The target is a ribonuclease HI family protein from Bacteria candidate phyla.

Target sequence: MQKLLINIDGASQGNPGEASIGIVITDGEGRIIEEVSQRIERTTNNIAEYKALIEAAKLAVDYSPQRVIFFTDSQLLANQINGLYRVRKPHLEKLHREAELLLRKLPEWQIRFVEREANYKAHRLAHRALLESATPAEAESLPDRIRQKVSELGAEDQHRVLEFVNRLLEDQKLN

Starting minibinder: NDLSFLKTPRARRLFEAFQAFWAEYRRMRKAGESEEAIKAYLREQKEKNAEFSFVPIIDALLN

Structure prediction before any mutation:
Amino acid sequence: MQKLLINIDGASQGNPGEASIGIVITDGEGRIIEEVSQRIERTTNNIAEYKALIEAAKLAVDYSPQRVIFFTDSQLLANQINGLYRVRKPHLEKLHREAELLLRKLPEWQIRFVEREANYKAHRLAHRALLESATPAEAESLPDRIRQKVSELGAEDQHRVLEFVNRLLEDQKLN
Amino acid sequence: NDLSFLKTPRARRLFEAFQAFWAEYRRMRKAGESEEAIKAYLREQKEKNAEFSFVPIIDALLN
Repeated sequence: MQKLLINIDGASQGNPGEASIGIVITDGEGRIIEEVSQRIERTTNNIAEYKALIEAAKLAVDYSPQRVIFFTDSQLLANQINGLYRVRKPHLEKLHREAELLLRKLPEWQIRFVEREANYKAHRLAHRALLESATPAEAESLPDRIRQKVSELGAEDQHRVLEFVNRLLEDQKLN
Repeated sequence: NDLSFLKTPRARRLFEAFQAFWAEYRRMRKAGESEEAIKAYLREQKEKNAEFSFVPIIDALLN
């Protein structure tokens, strides 16, 4: 039998704006077993919060847990999922129904509010995904990031980089 | 160590209290302390930190 403690956060840079989710999955002894740091489509903060819960619920179902406790620093999300607040906006109502269908697959679950200071790992994961996407092309593939940085070097240093790459390639051939 | 989200003295106290709680909880688990000792610590921390919103995390560990 398995208990999961799952911290979630949805973030956006504006309302709407560039958006992301962060998820930390912890076992019943407090060991982190999975982390998610992921950009999502541009949206509002409340939608990002709902999408963080939906993704976390999908992951939780895959672990086949006996019990899951979700932690959010969104009072609105927690109250709406717990049935304390009415969901009035159609776009949130759709996400609310989607979350309920996923949560229904869990044998036992709860969602609890925590302040951001006790949700910091999920907050950092969401924020990190958002900041990485705000960087230039160097945030894409590793080869592209290397090319961009090399283009900023002077010719002498570019040559030194080429010599180093050539040595690495020769080492691969000898293996 | 990015602490820029800690904008007030209360936010700093909450973060530090949670970090201290979590560190000691994990230490007790790694040391193999008894379930009775861990539950006693969790109950003590719940009472000591009753004003902070991380009490639900303590409850989840207790139950």

All structures and effects on binding described here are computed, and none has been tested by experiment.

## Mutant 1: Leu61Trp

Leu61Trp, in the binder's third helix, is expected to hurt a great deal. The original leucine rests against Leu5 on a target strand, and with tryptophan there the binder cannot be placed reliably. A large, rigid ring may be a poor fit for this spot, so the starting design stays.

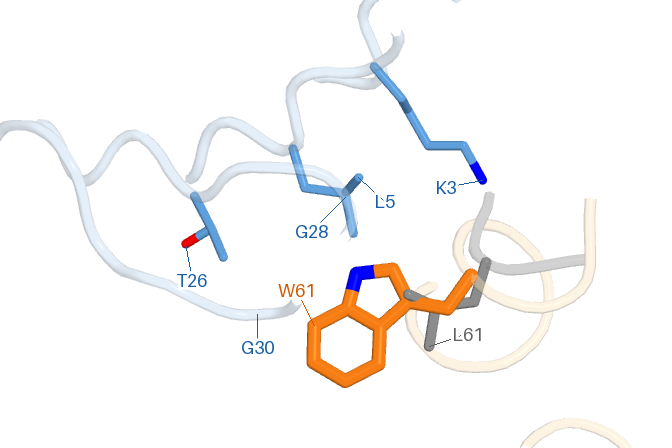
Leu61Trp beside target Lys3, Leu5 and Thr26, with the old side chain gray, the new one orange and target residues blue. Each close-up shows one of several predicted models, with close polar atoms joined by dashes; the discussion ignores those that don't recur across predictions.

## Mutant 2: Arg10Tyr and Tyr25Trp

With Arg10Tyr and Tyr25Trp, both in the first helix, predicted affinity is far lower. Arg10 had a salt bridge to target Glu115, while Tyr25 lay against target Glu29 and hydrogen-bonded to its backbone. The mutant has no dependable binding arrangement to inspect, and either mutation could be responsible. Neither is kept.

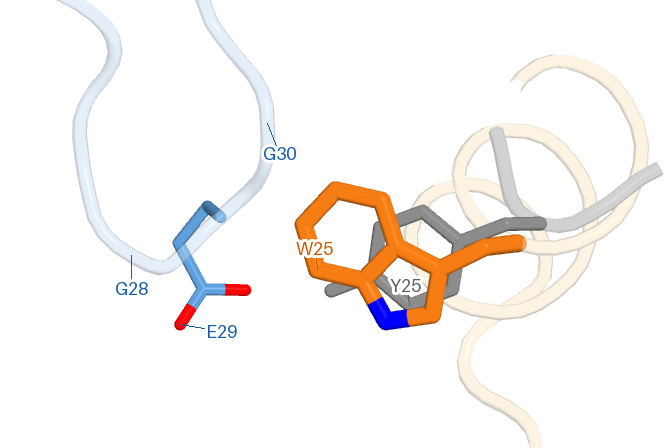
Tyr25Trp with target Gly28, Glu29 and Gly30.

## Mutant 3: Leu14Gln and Phe54Lys

Leu14Gln in the first helix and Phe54Lys in the third leave predicted affinity about the same. Leu14 touched target Glu115 and Glu117, and glutamine retains only the latter. Position 54 trades contact with target Ala118 for contact with Glu115, and binder Arg10 loses its salt bridge. This acidic patch seems to tolerate polar neighbors, but the pair is not adopted.

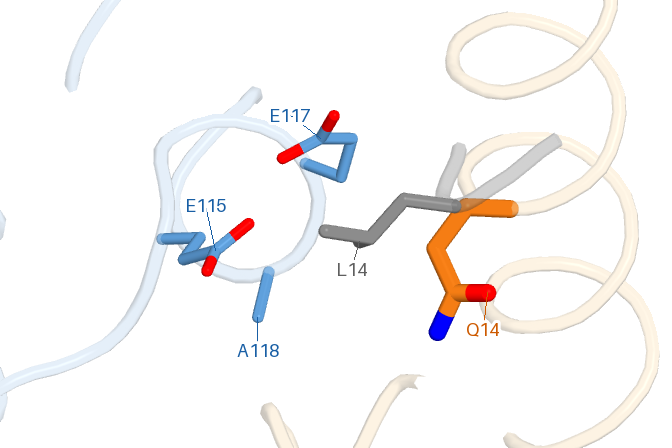
Leu14Gln with target Glu115, Glu117 and Ala118.

## Mutant 4: Asp59Trp and Leu61Glu

Combining Asp59Trp and Leu61Glu in the third helix is expected to hurt badly. Asp59 only grazed target Arg112, and Leu61 sat against target Leu5. The mutant's placement is uncertain. A charge beside a hydrophobic residue could be costly, as could losing an acid near an arginine, and the two effects cannot be separated. Both mutations are dropped.

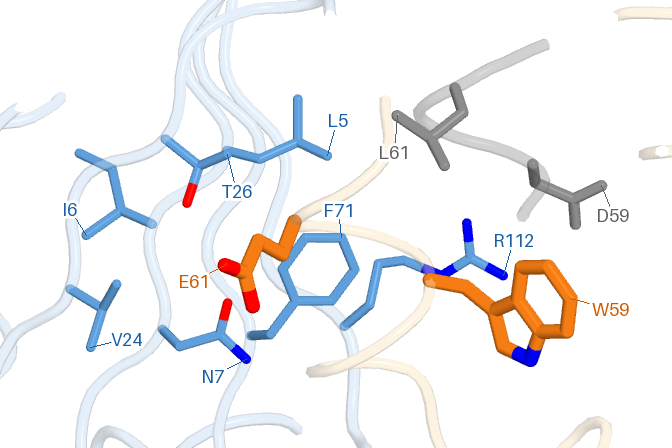
Leu61Glu and Asp59Trp, laid onto the earlier design's pose, near target Leu5, Phe71 and Arg112.

## Mutant 5: Ala60Gly

Ala60Gly lowers predicted affinity and is discarded. The alanine, in the third helix, nestles against target Leu5, Ile69 and Phe71, while its backbone hydrogen-bonds to target Lys3. No trustworthy arrangement emerges with glycine. Removing the methyl group probably leaves this hydrophobic patch less well covered, and glycine also tends to loosen helices.

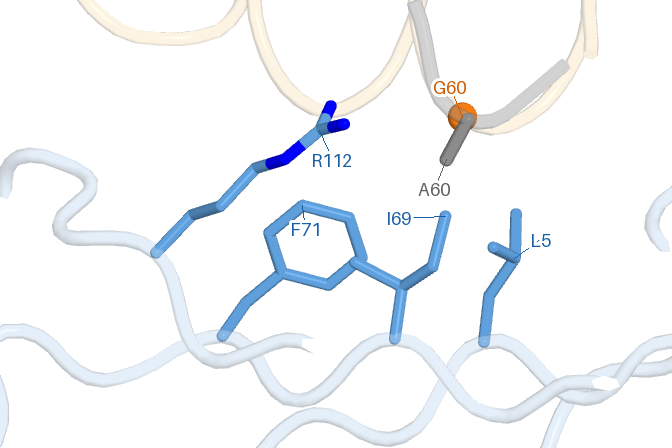
Ala60Gly with target Leu5, Ile69 and Phe71.

## Mutant 6: Arg29Ile

Predicted affinity falls steeply with Arg29Ile, so arginine stays. In the first helix, Arg29 lies against Glu29 on a target loop, whereas the isoleucine mutant finds no clear position on the target. A shorter, branched, wholly nonpolar side chain may be a poor partner for that glutamate.

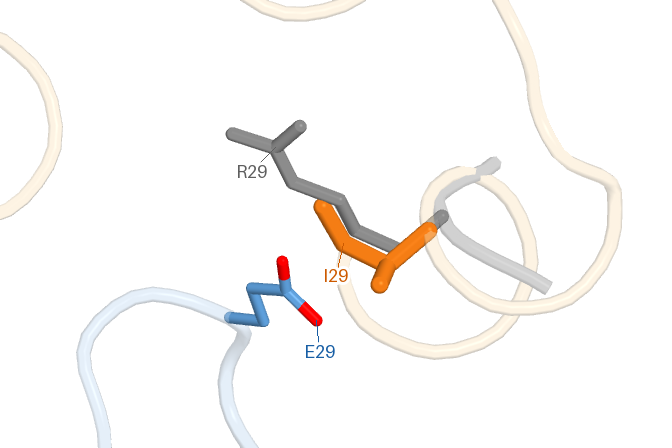
Arg29Ile next to target Glu29.

## Mutant 7: Phe5Leu

Phe5Leu makes little difference to predicted affinity and is not kept. Phe5, in the binder's opening loop, leans on target Glu117 and Tyr120. Leucine meets target Arg116 and His123 instead, while binder Asp2 comes to touch Tyr120. The loop appears able to swap one set of contacts for a comparable one.

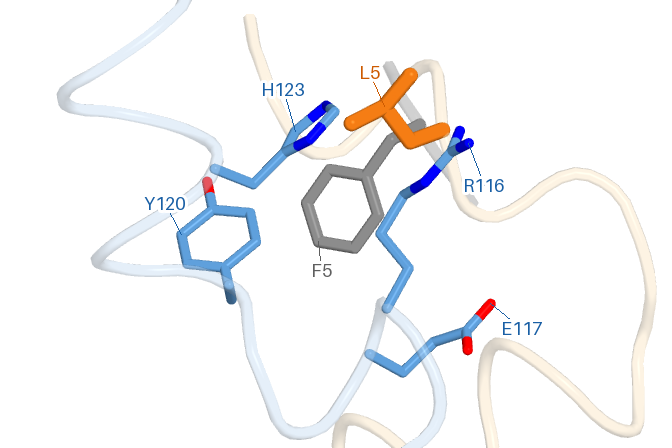
Phe5Leu with target Arg116, Glu117, Tyr120 and His123.

## Mutant 8: Ala60Ile

Ala60Ile is expected to hurt, and alanine stays. Isoleucine offers more hydrophobic surface to target Leu5, Ile69 and Phe71, where the alanine sits, yet the modeled complex becomes unreliable. Taken with the glycine result, this suggests a close fit that suits a single methyl group. Alanine is also a better helix former than either replacement.

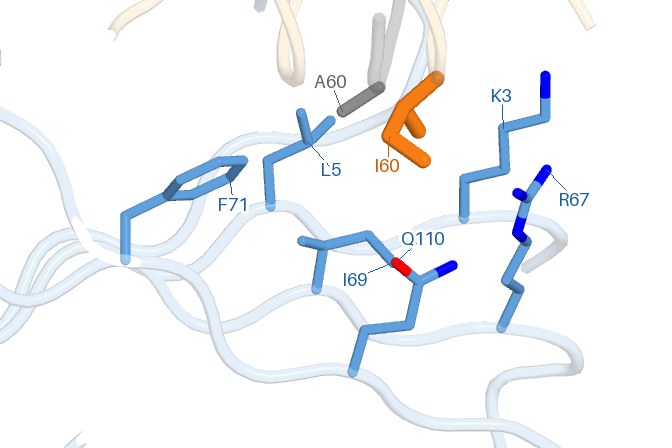
Ala60Ile with target Lys3, Leu5, Ile69 and Phe71.

## Mutant 9: Asp59Thr

For Asp59Thr, predicted affinity is much lower, and the mutation is dropped. Aspartate had only a glancing contact with target Arg112, and the mutant's position cannot be settled. So light a contact hardly explains the loss. Charge attraction or helix stability may contribute, and the earlier Asp59Trp pair also removed this acid.

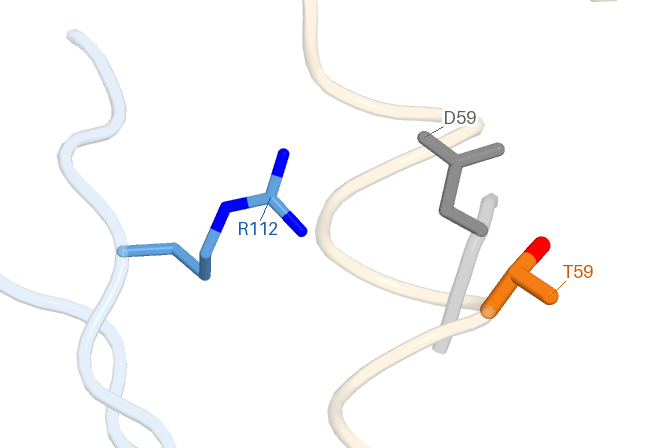
Asp59Thr, laid onto the earlier design's pose, beside target Arg112.

## Mutant 10: Arg10Gln

Arg10Gln is expected to help, and it gives the best design so far. Arginine's salt bridge to target Glu115 disappears, and glutamine makes no lasting contact in its place. Elsewhere, binder Arg26 is no longer close to the like charge of target Arg31. That relief might contribute, but it also occurred in mutant 3 without a gain, so the contacts leave the result largely unexplained.

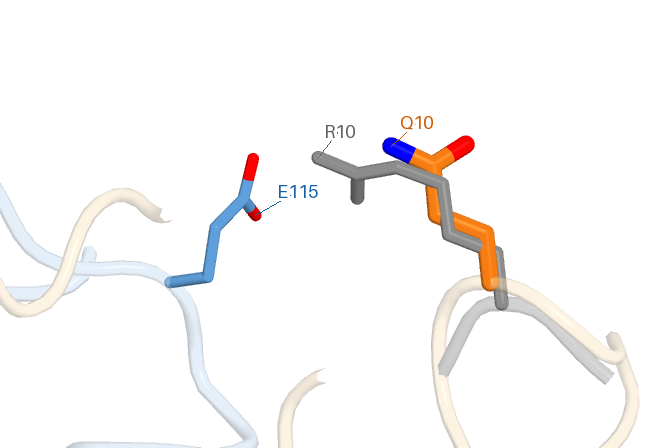
Arg10Gln with target Glu115.

## Mutant 11: Phe18Gln

Adding Phe18Gln to the best design so far leaves predicted affinity essentially level, and it is not retained. The first-helix phenylalanine rested on target Ala118, while glutamine only brushes Glu117 and Ala118. Binder Leu14 and Phe15 each give up some contact, but Trp22 reaches target Thr26 and Tyr25 shifts its hydrogen bond to the backbone of target Gly28. The gains and losses may cancel.

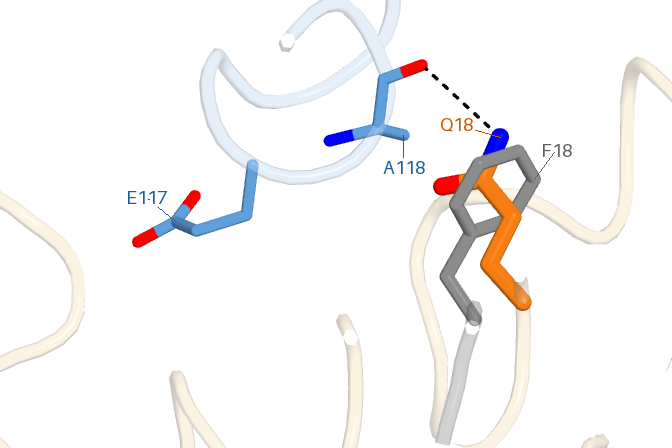
Phe18Gln with target Glu117 and Ala118.

## Mutant 12: Gln19Glu

Predicted affinity is lower with Gln19Glu, which is set aside. In this design, neither glutamine nor glutamate at this first-helix position holds a steady contact with the target, so the new charge has no partner. Binder Ser53 loses touch with target Val114 and Tyr25 gains a hydrogen bond to the Gly28 backbone, but these shifts offer no clear explanation.

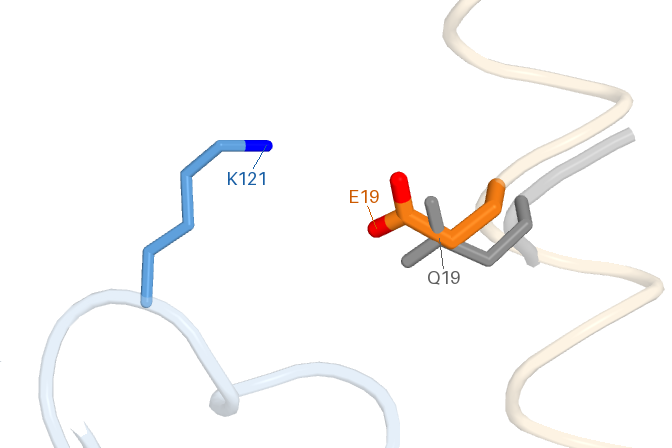
Gln19Glu with target Lys121.

## Mutant 13: Pro56Gln

Pro56Gln raises predicted affinity and joins Gln10 in the best design so far. Proline, in the third helix, simply lay against target Arg112. Glutamine keeps that contact and adds a hydrogen bond to it involving the backbone, a plausible source of the gain. Replacing proline may also ease the helix. Meanwhile, binder Tyr25 and Arg26 move their hydrogen bonds from the backbone of target Glu29 to those of Gly28 and Gly30, respectively.

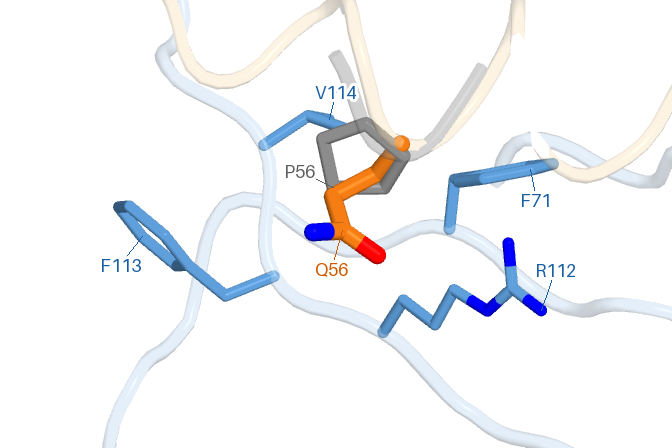
Pro56Gln with target Phe71, Arg112, Phe113 and Val114.

## Mutant 14: Trp22Thr and Leu61Trp

Trp22Thr together with Leu61Trp is expected to hurt severely, and neither is kept. Trp22, in the first helix, covered target Gly30, which the small threonine no longer reaches. Trp61 touches target Leu5 but lacks the contact leucine had with Gly28, and binder Phe54 gains a hydrogen bond to target Glu115. Since Leu61Trp was already very unfavorable alone, the cost of losing Trp22 is unclear.

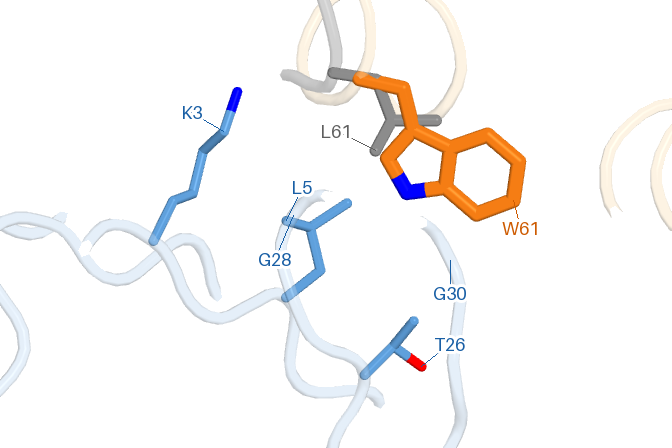
Leu61Trp with target Leu5, Thr26, Gly28 and Gly30.

## Mutant 15: Phe18Gln and Arg29Tyr

With Phe18Gln and Arg29Tyr, predicted affinity is higher, and both enter the best design so far. Position 18 exchanges its contact with target Ala118 for a hydrogen bond to the Glu117 backbone. Tyr29 lies against target Glu29 as arginine did, perhaps because it has the reach and polar tip that isoleucine lacks.

Binder Trp22, Gln56 and Ala60 gain contacts, while Ala11, Leu14 and Ser53 lose some around target Glu115 and Glu117. Phe18Gln alone was neutral, but that was before Pro56Gln, so the credit cannot be assigned to tyrosine alone.

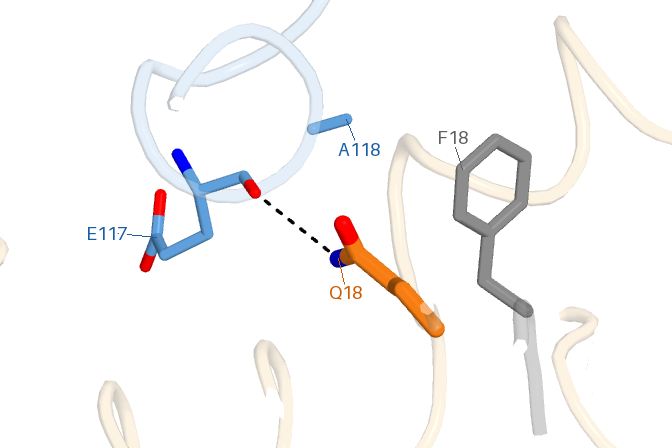
Phe18Gln beside target Glu117 and Ala118.

## Mutant 16: Arg26Glu

Arg26Glu is expected to hurt and is not carried forward. From the first helix, arginine lies against target Gly30 and hydrogen-bonds to its backbone. Glutamate only skims Glu29, Gly30 and Arg31. An acid might seem a natural partner for Arg31, but it is shorter and cannot donate a hydrogen bond to a backbone carbonyl, which probably matters more here.

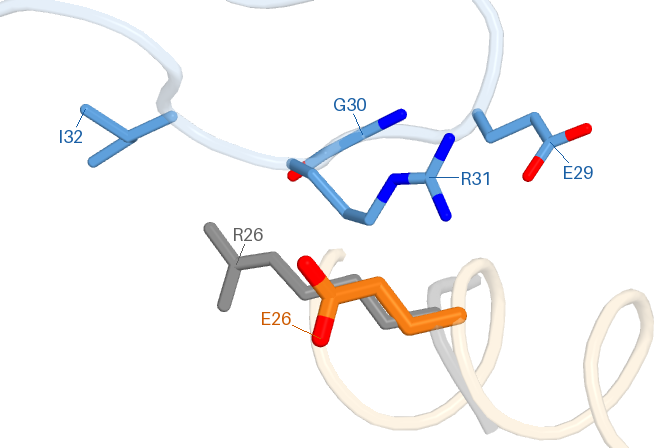
Arg26Glu with target Glu29, Gly30 and Arg31.

## Mutant 17: Arg12Leu

Arg12Leu has no appreciable effect on predicted affinity, so the design stays as it is. Neither side chain at this first-helix position keeps a regular contact with the target. That likely explains why exchanging a charge for a hydrophobic group matters so little.

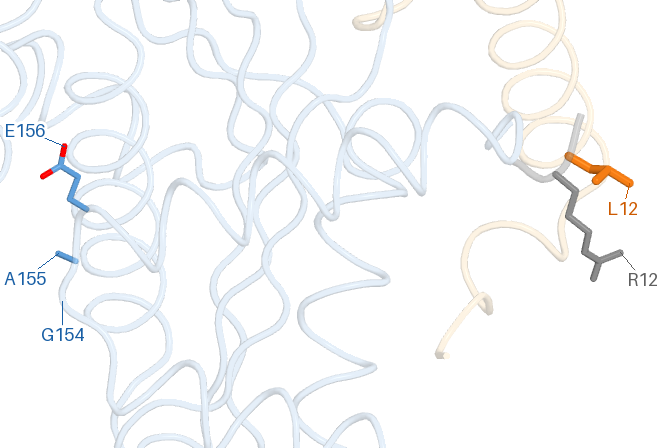
Arg12Leu with target Gly154, Ala155 and Glu156.

## Mutant 18: Phe5Glu

Predicted affinity holds roughly steady with Phe5Glu, which is not adopted. By now Phe5 rests against target Tyr120 and His123, whereas glutamate makes only faint contact with Tyr120 and Arg124. With leucine also tolerated, this loop position seems to contribute little despite its aromatic contacts.

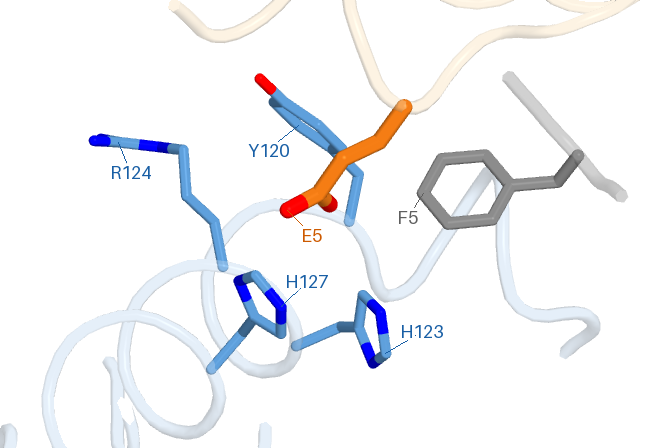
Phe5Glu, with the old binder laid onto the new pose, near target Tyr120, His123 and Arg124.

## Mutant 19: Phe15Leu and Gln19Glu

Phe15Leu and Gln19Glu together are expected to help, and both are kept. Leu15 preserves phenylalanine's contact with target Tyr120. Where Gln19 only grazed target Lys121, Glu19 forms a salt bridge with it and also touches and hydrogen-bonds to Tyr120. Binder Leu3 gains target His123, Arg124 and His127, while Phe5 leaves Tyr120 and Ala60 leaves Phe71.

Gln19Glu alone lowered predicted affinity in an earlier design. The smaller Leu15 may let glutamate reach its partners, though the mutations adopted in between could matter too.

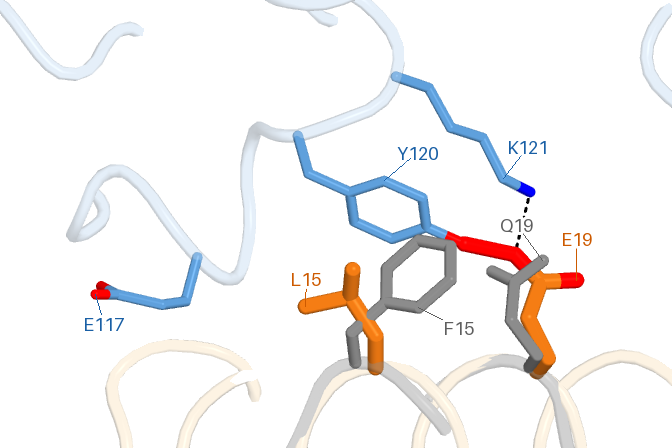
Gln19Glu and Phe15Leu with target Glu117, Tyr120 and Lys121.

## The overall best design

Mutant 19 is the best overall, with far higher predicted affinity than the start and a confidently modeled interface. It carries Arg10Gln, Phe15Leu, Phe18Gln, Gln19Glu, Arg29Tyr and Pro56Gln.

Final sequence: NDLSFLKTPQARRLLEAQEAFWAEYRRMYKAGESEEAIKAYLREQKEKNAEFSFVQIIDALLN

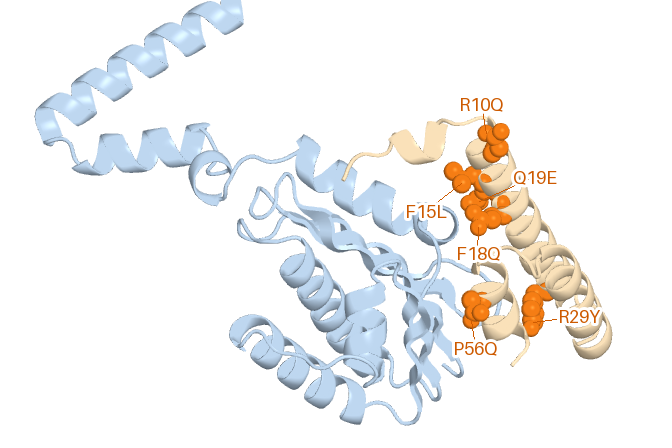
The final complex, with the target pale blue, the binder pale orange and side chains that differ from the start as orange spheres.

## What this target wants

On the target's strands, the predictions favor compact hydrophobic side chains: binder Ala60 against Leu5 and Ile69, and Leu61 against Leu5. Next to target Arg112, they favor Gln56 for its hydrogen bond and Asp59, which forms a salt bridge in the final model.

At the target loop from Gly28 to Arg31, the favored binder has long or aromatic side chains. Tyr25 and Arg26 hydrogen-bond to the backbone, Trp22 covers Gly30 and Tyr29 lies against Glu29. Trp22 and Tyr25 were changed only in pairs, so their individual importance is less certain.

Along the target helix, the predictions favor Gln18 bonding to the Glu117 backbone, and Leu15 with Glu19 around Tyr120 and Lys121, though these gains came only in combination. Neutral glutamine is preferred to arginine at binder position 10, while positions 5 and 12 look permissive.

The predictions argue against glycine or isoleucine at binder position 60, tryptophan at 61, threonine at 59, isoleucine at 29 and glutamate at 26. They also discourage adding an acid at 19 unless it can reach a partner.